Client: The target is a DUF3127 domain-containing protein from Bacteroidota: MDIAGKIIQILPEVGGQSAKGPWKKQEFIIETQEQFPKKVCLSNWNDKVVLTQAMIGSDVQASINLESREYNGRWYTEIRVWKMESMASGSSSSQQMPPPPTDIPPLSEETDLDDMPF

The starting nanobody, numbered sequentially along the chain, is: QVQLQESGGGLVQAGGSLRLSCTASGRISILFGMGWFRQAPGKDREFVAAIILIDGGTDNAGSVKGRFTISRDNAKNTVYLQMNSLKPEDTAVYYCAATPGIFLGDEDEYGYWGQGTQVTVSS

The two are predicted to dock like this:
């Protein structure tokens, strides 16, 4: 499933240790280019795609997996990116891999980059 | 980024009750859920229960549904597991865990873990 939009924000990377090793996650916001633009939060796990601060303002097409869970009558949805291509800067694309939903690479001694935008 | 501290384990007779506590510290604002897993000797670690930190929605494993209740004290950043009607089969090391994701029953989605607390249920 694909979604297109302009990257307007890249959120701080977070990470931890799971039973299968360290992991990291970085959320980012795209804005759809419709008459009434909509903001969509996508999650990038374990650097599945390249995210850099220089990409803010870029038009992208993201290949995504959507999955929901229900808890006590309320539904929650996660949107995971597994492939992303720049639409405005030509065919310079990240090296994409199929999303490995279960593997989380090691979190090193990351000093919590929540205090800086990249 | 997040540290978890469990307490409340111990020895109890079958039919008895225990309450486990888990307090989170650090960058707790990144967390969506906190919960409990357990590992009996010689078995894989299994999901017990979890709670959504912002609204209190819960998920419970079928084997403990109706006996165990998970709850949260927002002011203390603490999650509790009330374990009633304990059985010898509930004997395990209980681990507190926390996740930034929405998949509360999936062990692989939990990025932060406590050291574990022993619960022993005698017959």
């Amino acid at each position: 499933m694909d979604i297109a939009g302009k990257i307007i924000q890249i959120l701080p990377e977070v990470g931890g240790q799971s039973a299968k090793g360290p992991w990291k996650k970085q959320e980012f916001i795209i804005e759809t280019q419709e008459q009434f633009p909509k903001k969509v939060c996508l999650s990038n796990w374990n650097d599945k795609v390249v995210l850099t601060q220089a990409m803010i303002g870029s038009d992208v097409q993201a290949s995504i997996n959507l999955e929901s869970r229900e808890y006590n009558g309320r539904w929650y949805t996660e949107i995971r990116v597994w492939k992303m291509e720049s639409m405005a800067s030509g065919s310079s694309s990240s090296q994409q891999m199929p999303p490995p939903p279960t593997d989380i690479p090691p979190l090193s001694e990351e000093t919590d980059l929540d205090d800086m935008p990249f | 980024q997040v540290q978890l501290q469990e307490s409340g384990g111990g020895l109890v007779q079958a039919g008895g009750s225990l309450r486990l506590s888990c307090t989170a510290s650090g960058r707790i604002s990144i967390l969506f859920g906190m919960g409990w897993f357990r590992q009996a000797p010689g078995k894989d670690r299994e999901f017990v229960a979890a709670i959504i930190l912002i609204d209190g929605g819960t998920d419970n494993a079928g084997s403990v549904k109706g006996r165990f209740t998970i709850s949260r004290d927002n002011a203390k950043n603490t999650v509790y597991l009330q374990m009633n009607s304990l059985k010898p089969e509930d004997t395990a090391v209980y681990y507190c865990a926390a996740t930034p994701g929405i998949f509360l029953g999936d062990e692989d989605e939990y990025g932060y873990w406590g050291q574990g607390t022993q619960v022993t249920v005698s017959s």

Consultant: All structures and binding outcomes here are computational predictions, not measurements.

Client: What is the expected outcome of F103R, in the binder's CDR3?

Consultant: Likely comparable to the parent, which stays. F103 rests against target E67, R69 and E78. Arginine gives up E78 and forms a salt bridge with E67, but lies near the target's positive R69 and R80, so attraction and repulsion may cancel.

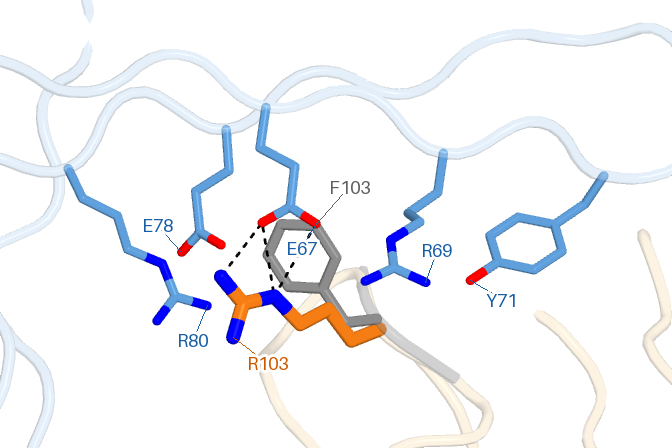
F103R near target E67, R69, E78 and R80, with the old side chain gray, the new one orange and target residues blue. In every panel, a dashed line is a polar contact in that particular model; some don't hold up in repeat predictions, and the text doesn't count them.

Client: Does F103Y push affinity up or down?

Consultant: Down, by prediction. Tyrosine adds only a hydroxyl to the ring lying against target E67, R69 and E78, yet this candidate has no reliable modelled position on the target, leaving the cause unclear.

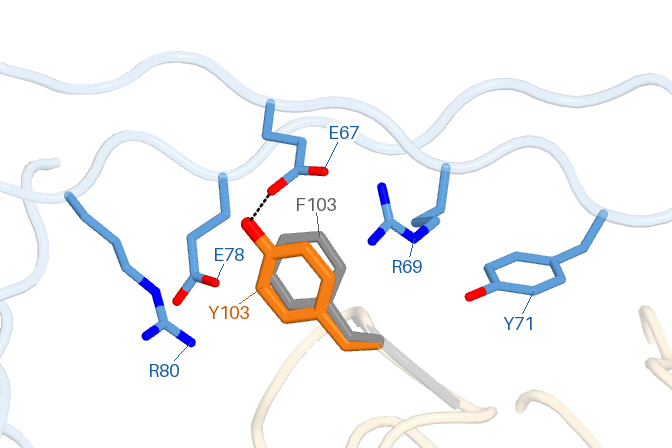
F103Y with target E67, R69, E78 and R80.

Client: Would you keep or drop G111D, in CDR3?

Consultant: Drop it; predicted binding suffers badly. The backbone of G111 hydrogen-bonds to target W23 and to the backbone of target Q17. With aspartate, no trustworthy complex emerges. Such a close approach may leave little room for a side chain.

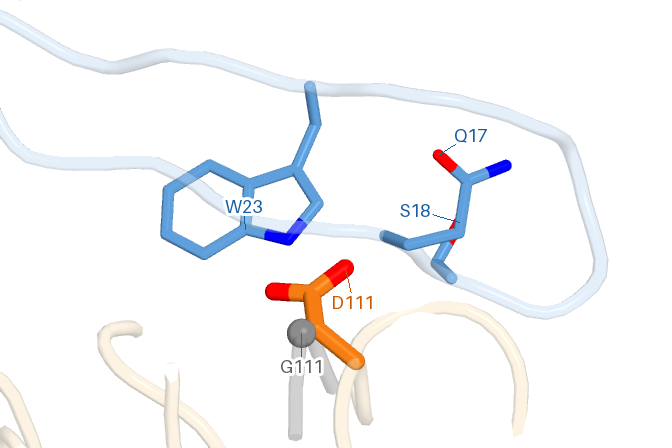
G111D with target Q17, S18 and W23.

Client: Does I102Y, also in CDR3, tighten or loosen the modelled complex?

Consultant: It loosens it greatly. I102 nestles against target Y76, T77 and E78 while its backbone hydrogen-bonds to target Y71. The tyrosine candidate cannot be placed with confidence; its ring may be the wrong shape for this site.

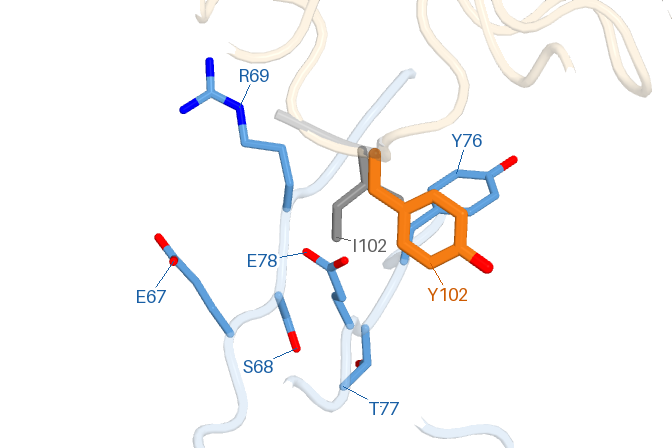
I102Y with target R69, Y76, T77 and E78.

Client: What's the verdict on I102L?

Consultant: Strongly unfavourable, with much weaker predicted binding and again no dependable placement. Leucine matches isoleucine in size and hydrophobicity but branches farther from the backbone. I infer that the fit against target Y76, T77 and E78 depends on isoleucine's shape.

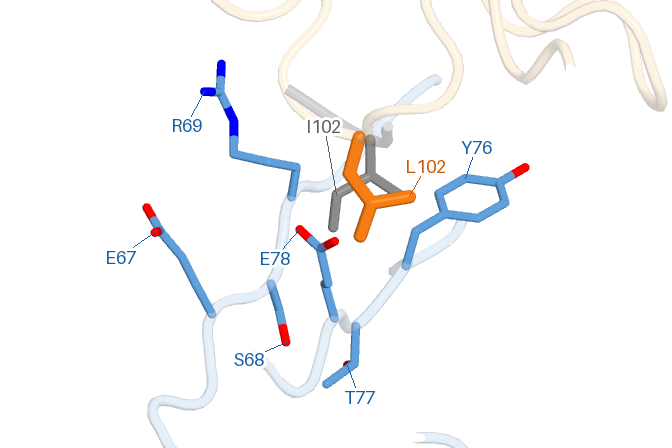
I102L with target R69, Y76, T77 and E78.

Client: Does Y110H, in CDR3, leave binding intact?

Consultant: Yes, essentially untouched in the model, so the parent stays. Y110 only grazes target Q17, S18 and W23. Histidine settles against target W45, while binder T58 loses a backbone hydrogen bond to target N72, possibly an even trade.

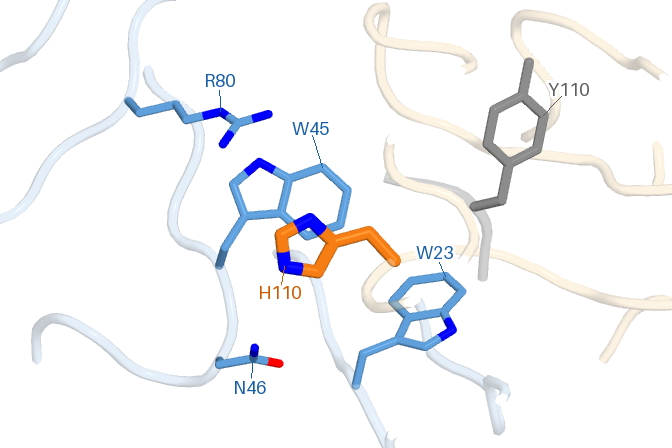
Y110H with target W23 and W45, the old binder overlaid on the new pose.

Client: How is P100L, in CDR3, expected to compare with the parent?

Consultant: Likely improved, and it becomes the parent. Proline lies against target W23 and makes a backbone hydrogen bond to target K25. Leucine keeps both and also packs against K25, while binder I102 gains a backbone hydrogen bond to target E78. The longer hydrophobic side chain probably covers the tryptophan ring and lysine's hydrocarbon stem better.

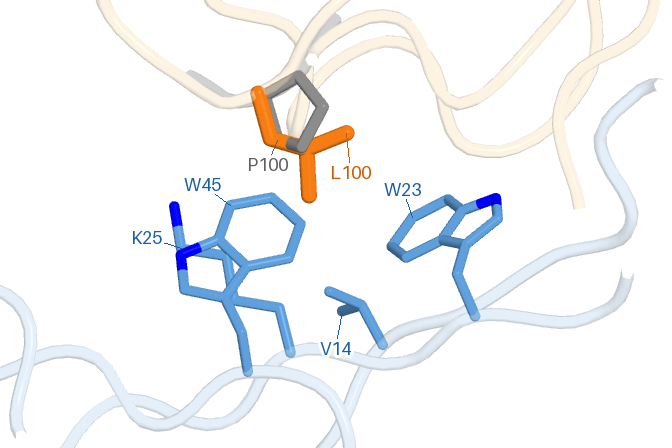
P100L with target V14, W23, K25 and W45.

Client: Which way does T58S, in CDR2, move affinity?

Consultant: Neither way, the prediction suggests, so T58 stays. Both residues hydrogen-bond to target N72 through their backbone, which presumably makes threonine's methyl dispensable.

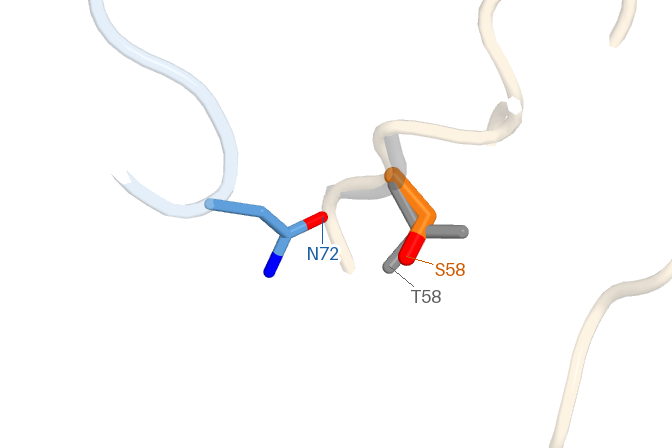
T58S with target N72, the old binder overlaid on the new pose.

Client: Would you keep or drop G57A, in CDR2, together with F103R?

Consultant: Keep them; predicted binding improves, and this candidate becomes the parent. G57 only brushes target N72, whereas alanine packs against target Y71 and N72. R103 again trades contact with target E78 for a salt bridge to E67, with R69's like charge nearby.

Elsewhere, binder D55 gains packing on target Y76, binder I102 reaches target E67 but loses its bond to E78, and binder E109 sits near E78's like charge. F103R alone was neutral on an earlier parent, but G57A is never assessed alone, so the credit belongs to the pair.

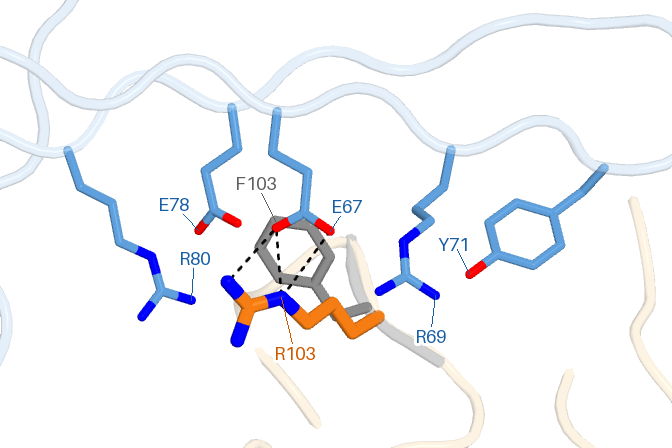
The F103R substitution of the pair, with target E67, R69, E78 and R80.

Client: In the model, does D55A, in CDR2, tighten or loosen the complex?

Consultant: It loosens it. D55 forms a salt bridge with target R74 and both hydrogen-bonds to and packs against target Y76. Alanine retains only a glancing contact with Y76, and the binder shifts position. The carboxylate appears to anchor this loop.

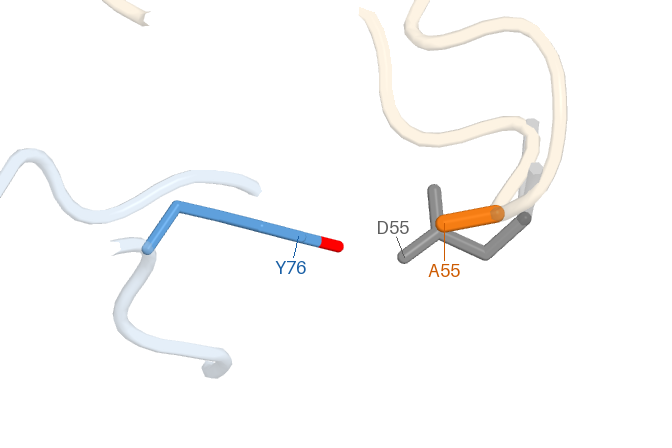
D55A with target Y76, the old binder overlaid on the new pose.

Client: What's your verdict on G111A?

Consultant: Unfavourable, with weaker predicted binding. Alanine keeps the backbone hydrogen bond to target W23 and adds packing against it, so the contacts alone don't explain the loss. Taken with G111D, this suggests the site needs glycine's small size or backbone freedom.

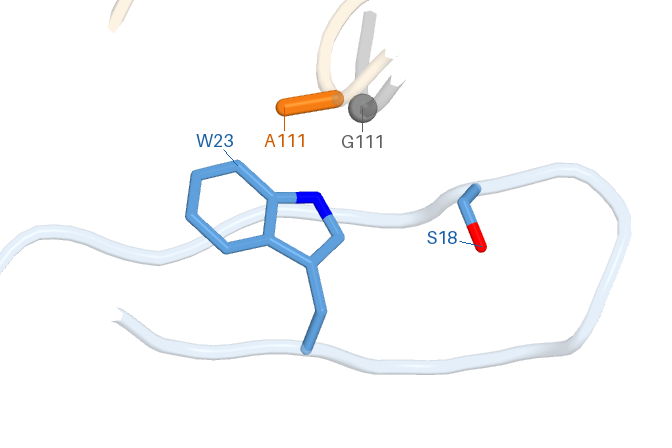
G111A with target S18 and W23.

Client: Does binding survive R103G?

Consultant: Yes, it is predicted to be about the same, and R103 stays. Glycine gives up the salt bridge to target E67 and only skims target R69 and Y71, and binder I102 also loses E67. However, the repulsion with R69 disappears and binder D106 forms a salt bridge with it, which may compensate.

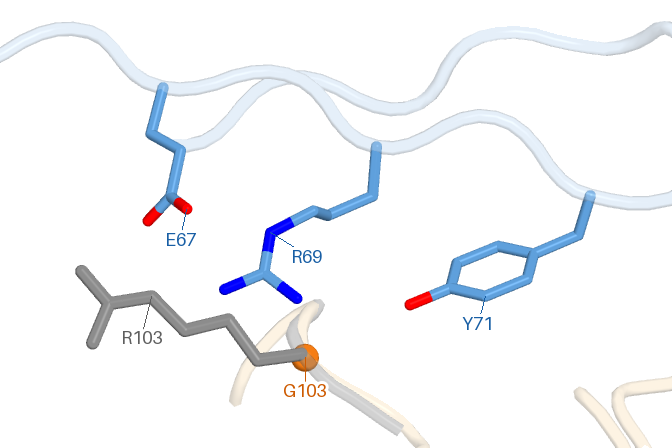
R103G with target E67, R69 and Y71.

Client: What outcome do you expect from A57V?

Consultant: Likely comparable to the parent, so A57 stays. Valine still rests on target Y71 but exchanges target N72 for R74. The extra bulk seems to relocate contact without adding benefit.

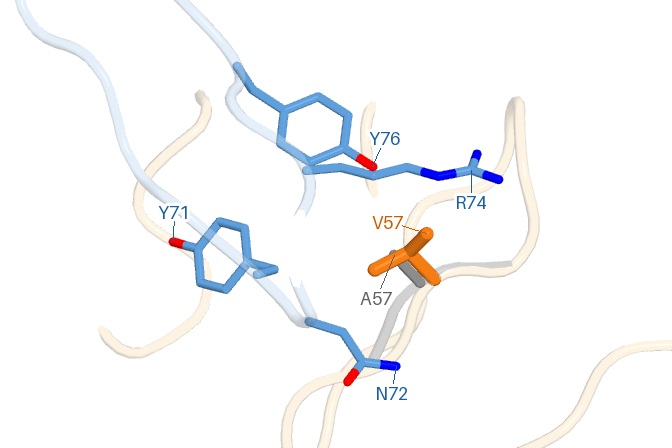
A57V with target Y71, N72 and R74.

Client: Does D108E, in CDR3, raise or lower affinity?

Consultant: Neither, by prediction, and D108 stays. Both acids lie against target K20 and form a salt bridge with it. A flexible lysine on a loop can probably accommodate either length.

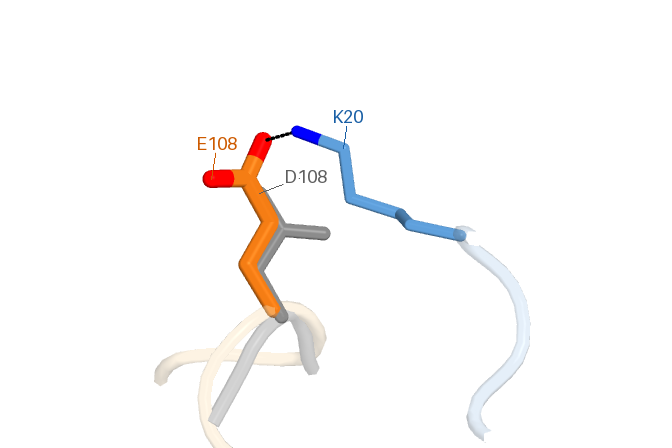
D108E with target K20.

Client: Keep or drop E107D, next door?

Consultant: Either way; predicted binding doesn't shift, so the parent stands. Neither acid holds a lasting contact with the target, so shortening the side chain presumably has little to disturb.

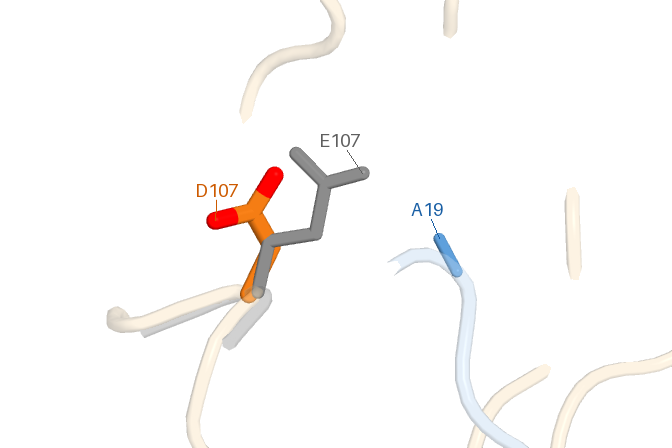
E107D with target A19.

Client: Does G101S, in CDR3, make the modelled complex tighter or looser?

Consultant: Tighter, and this candidate becomes the parent. Glycine hardly reaches target E78, while serine hydrogen-bonds to both target E78 and R80. A hydroxyl can donate to an acid and accept from an arginine, which likely suits this pair. Binder I102 also regains its backbone bond to E78, and binder E109 no longer sits close to that like charge.

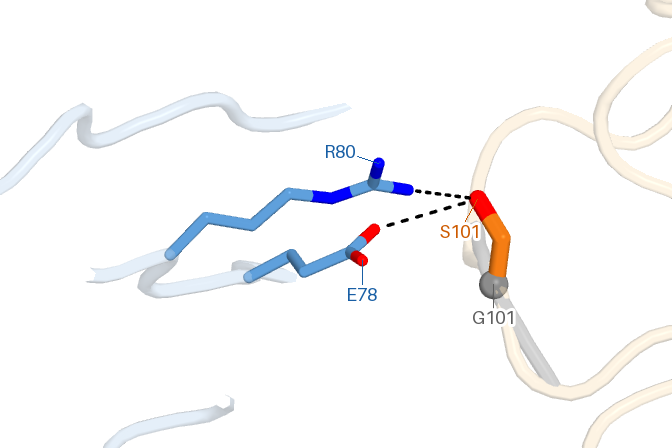
G101S with target E78 and R80.

Client: And the verdict on I52V, in CDR2?

Consultant: Neutral; predicted binding is unchanged, and I52 stays. Isoleucine touches target Y71 and Y76, while the shorter valine reaches only Y76. New hydrogen bonds, from binder D55's backbone to target R74 and from binder T58 to target N72, may offset the loss.

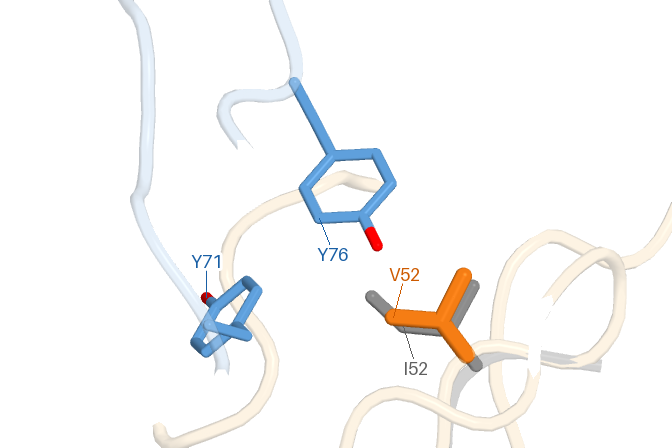
I52V with target Y71 and Y76.

Client: Which design comes out best overall?

Consultant: The one carrying G57A, P100L, G101S and F103R, with a confidently modelled interface and far better predicted binding than the start: QVQLQESGGGLVQAGGSLRLSCTASGRISILFGMGWFRQAPGKDREFVAAIILIDGATDNAGSVKGRFTISRDNAKNTVYLQMNSLKPEDTAVYYCAATLSIRLGDEDEYGYWGQGTQVTVSS

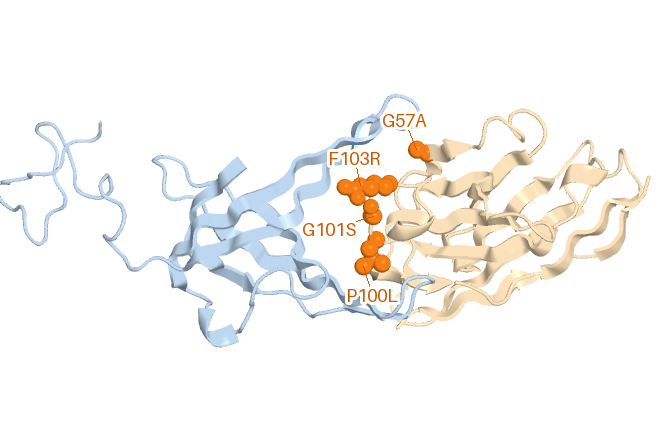
The final complex, target pale blue and binder pale orange, with side chains that differ from the start as orange spheres.

Client: What does this target want from a binder?

Consultant: The predictions favour a closely fitted CDR3. They prefer leucine at 100, against target W23, K25 and W45; serine at 101, bridging target E78 and R80; isoleucine at 102, against the target strands around R69 and Y76; and glycine at 111, beside target W23.

In CDR2, they favour aspartate at 55 for target R74 and Y76, with small to medium hydrophobic side chains at 52 and 57 near the target's tyrosines. Alanine at 57 gains only as a pair with arginine at 103, although glycine can then replace that arginine. Either acid at 108 serves target K20, and positions 58, 107 and 110 tolerate the substitutions tried.

Binder I30, F32, D59, L104, E109 and Y112 also contact the target but are never varied, so their preferences are unknown. The predictions argue against leucine or tyrosine at 102, tyrosine at 103, removing the acid at 55, and adding even a methyl at 111.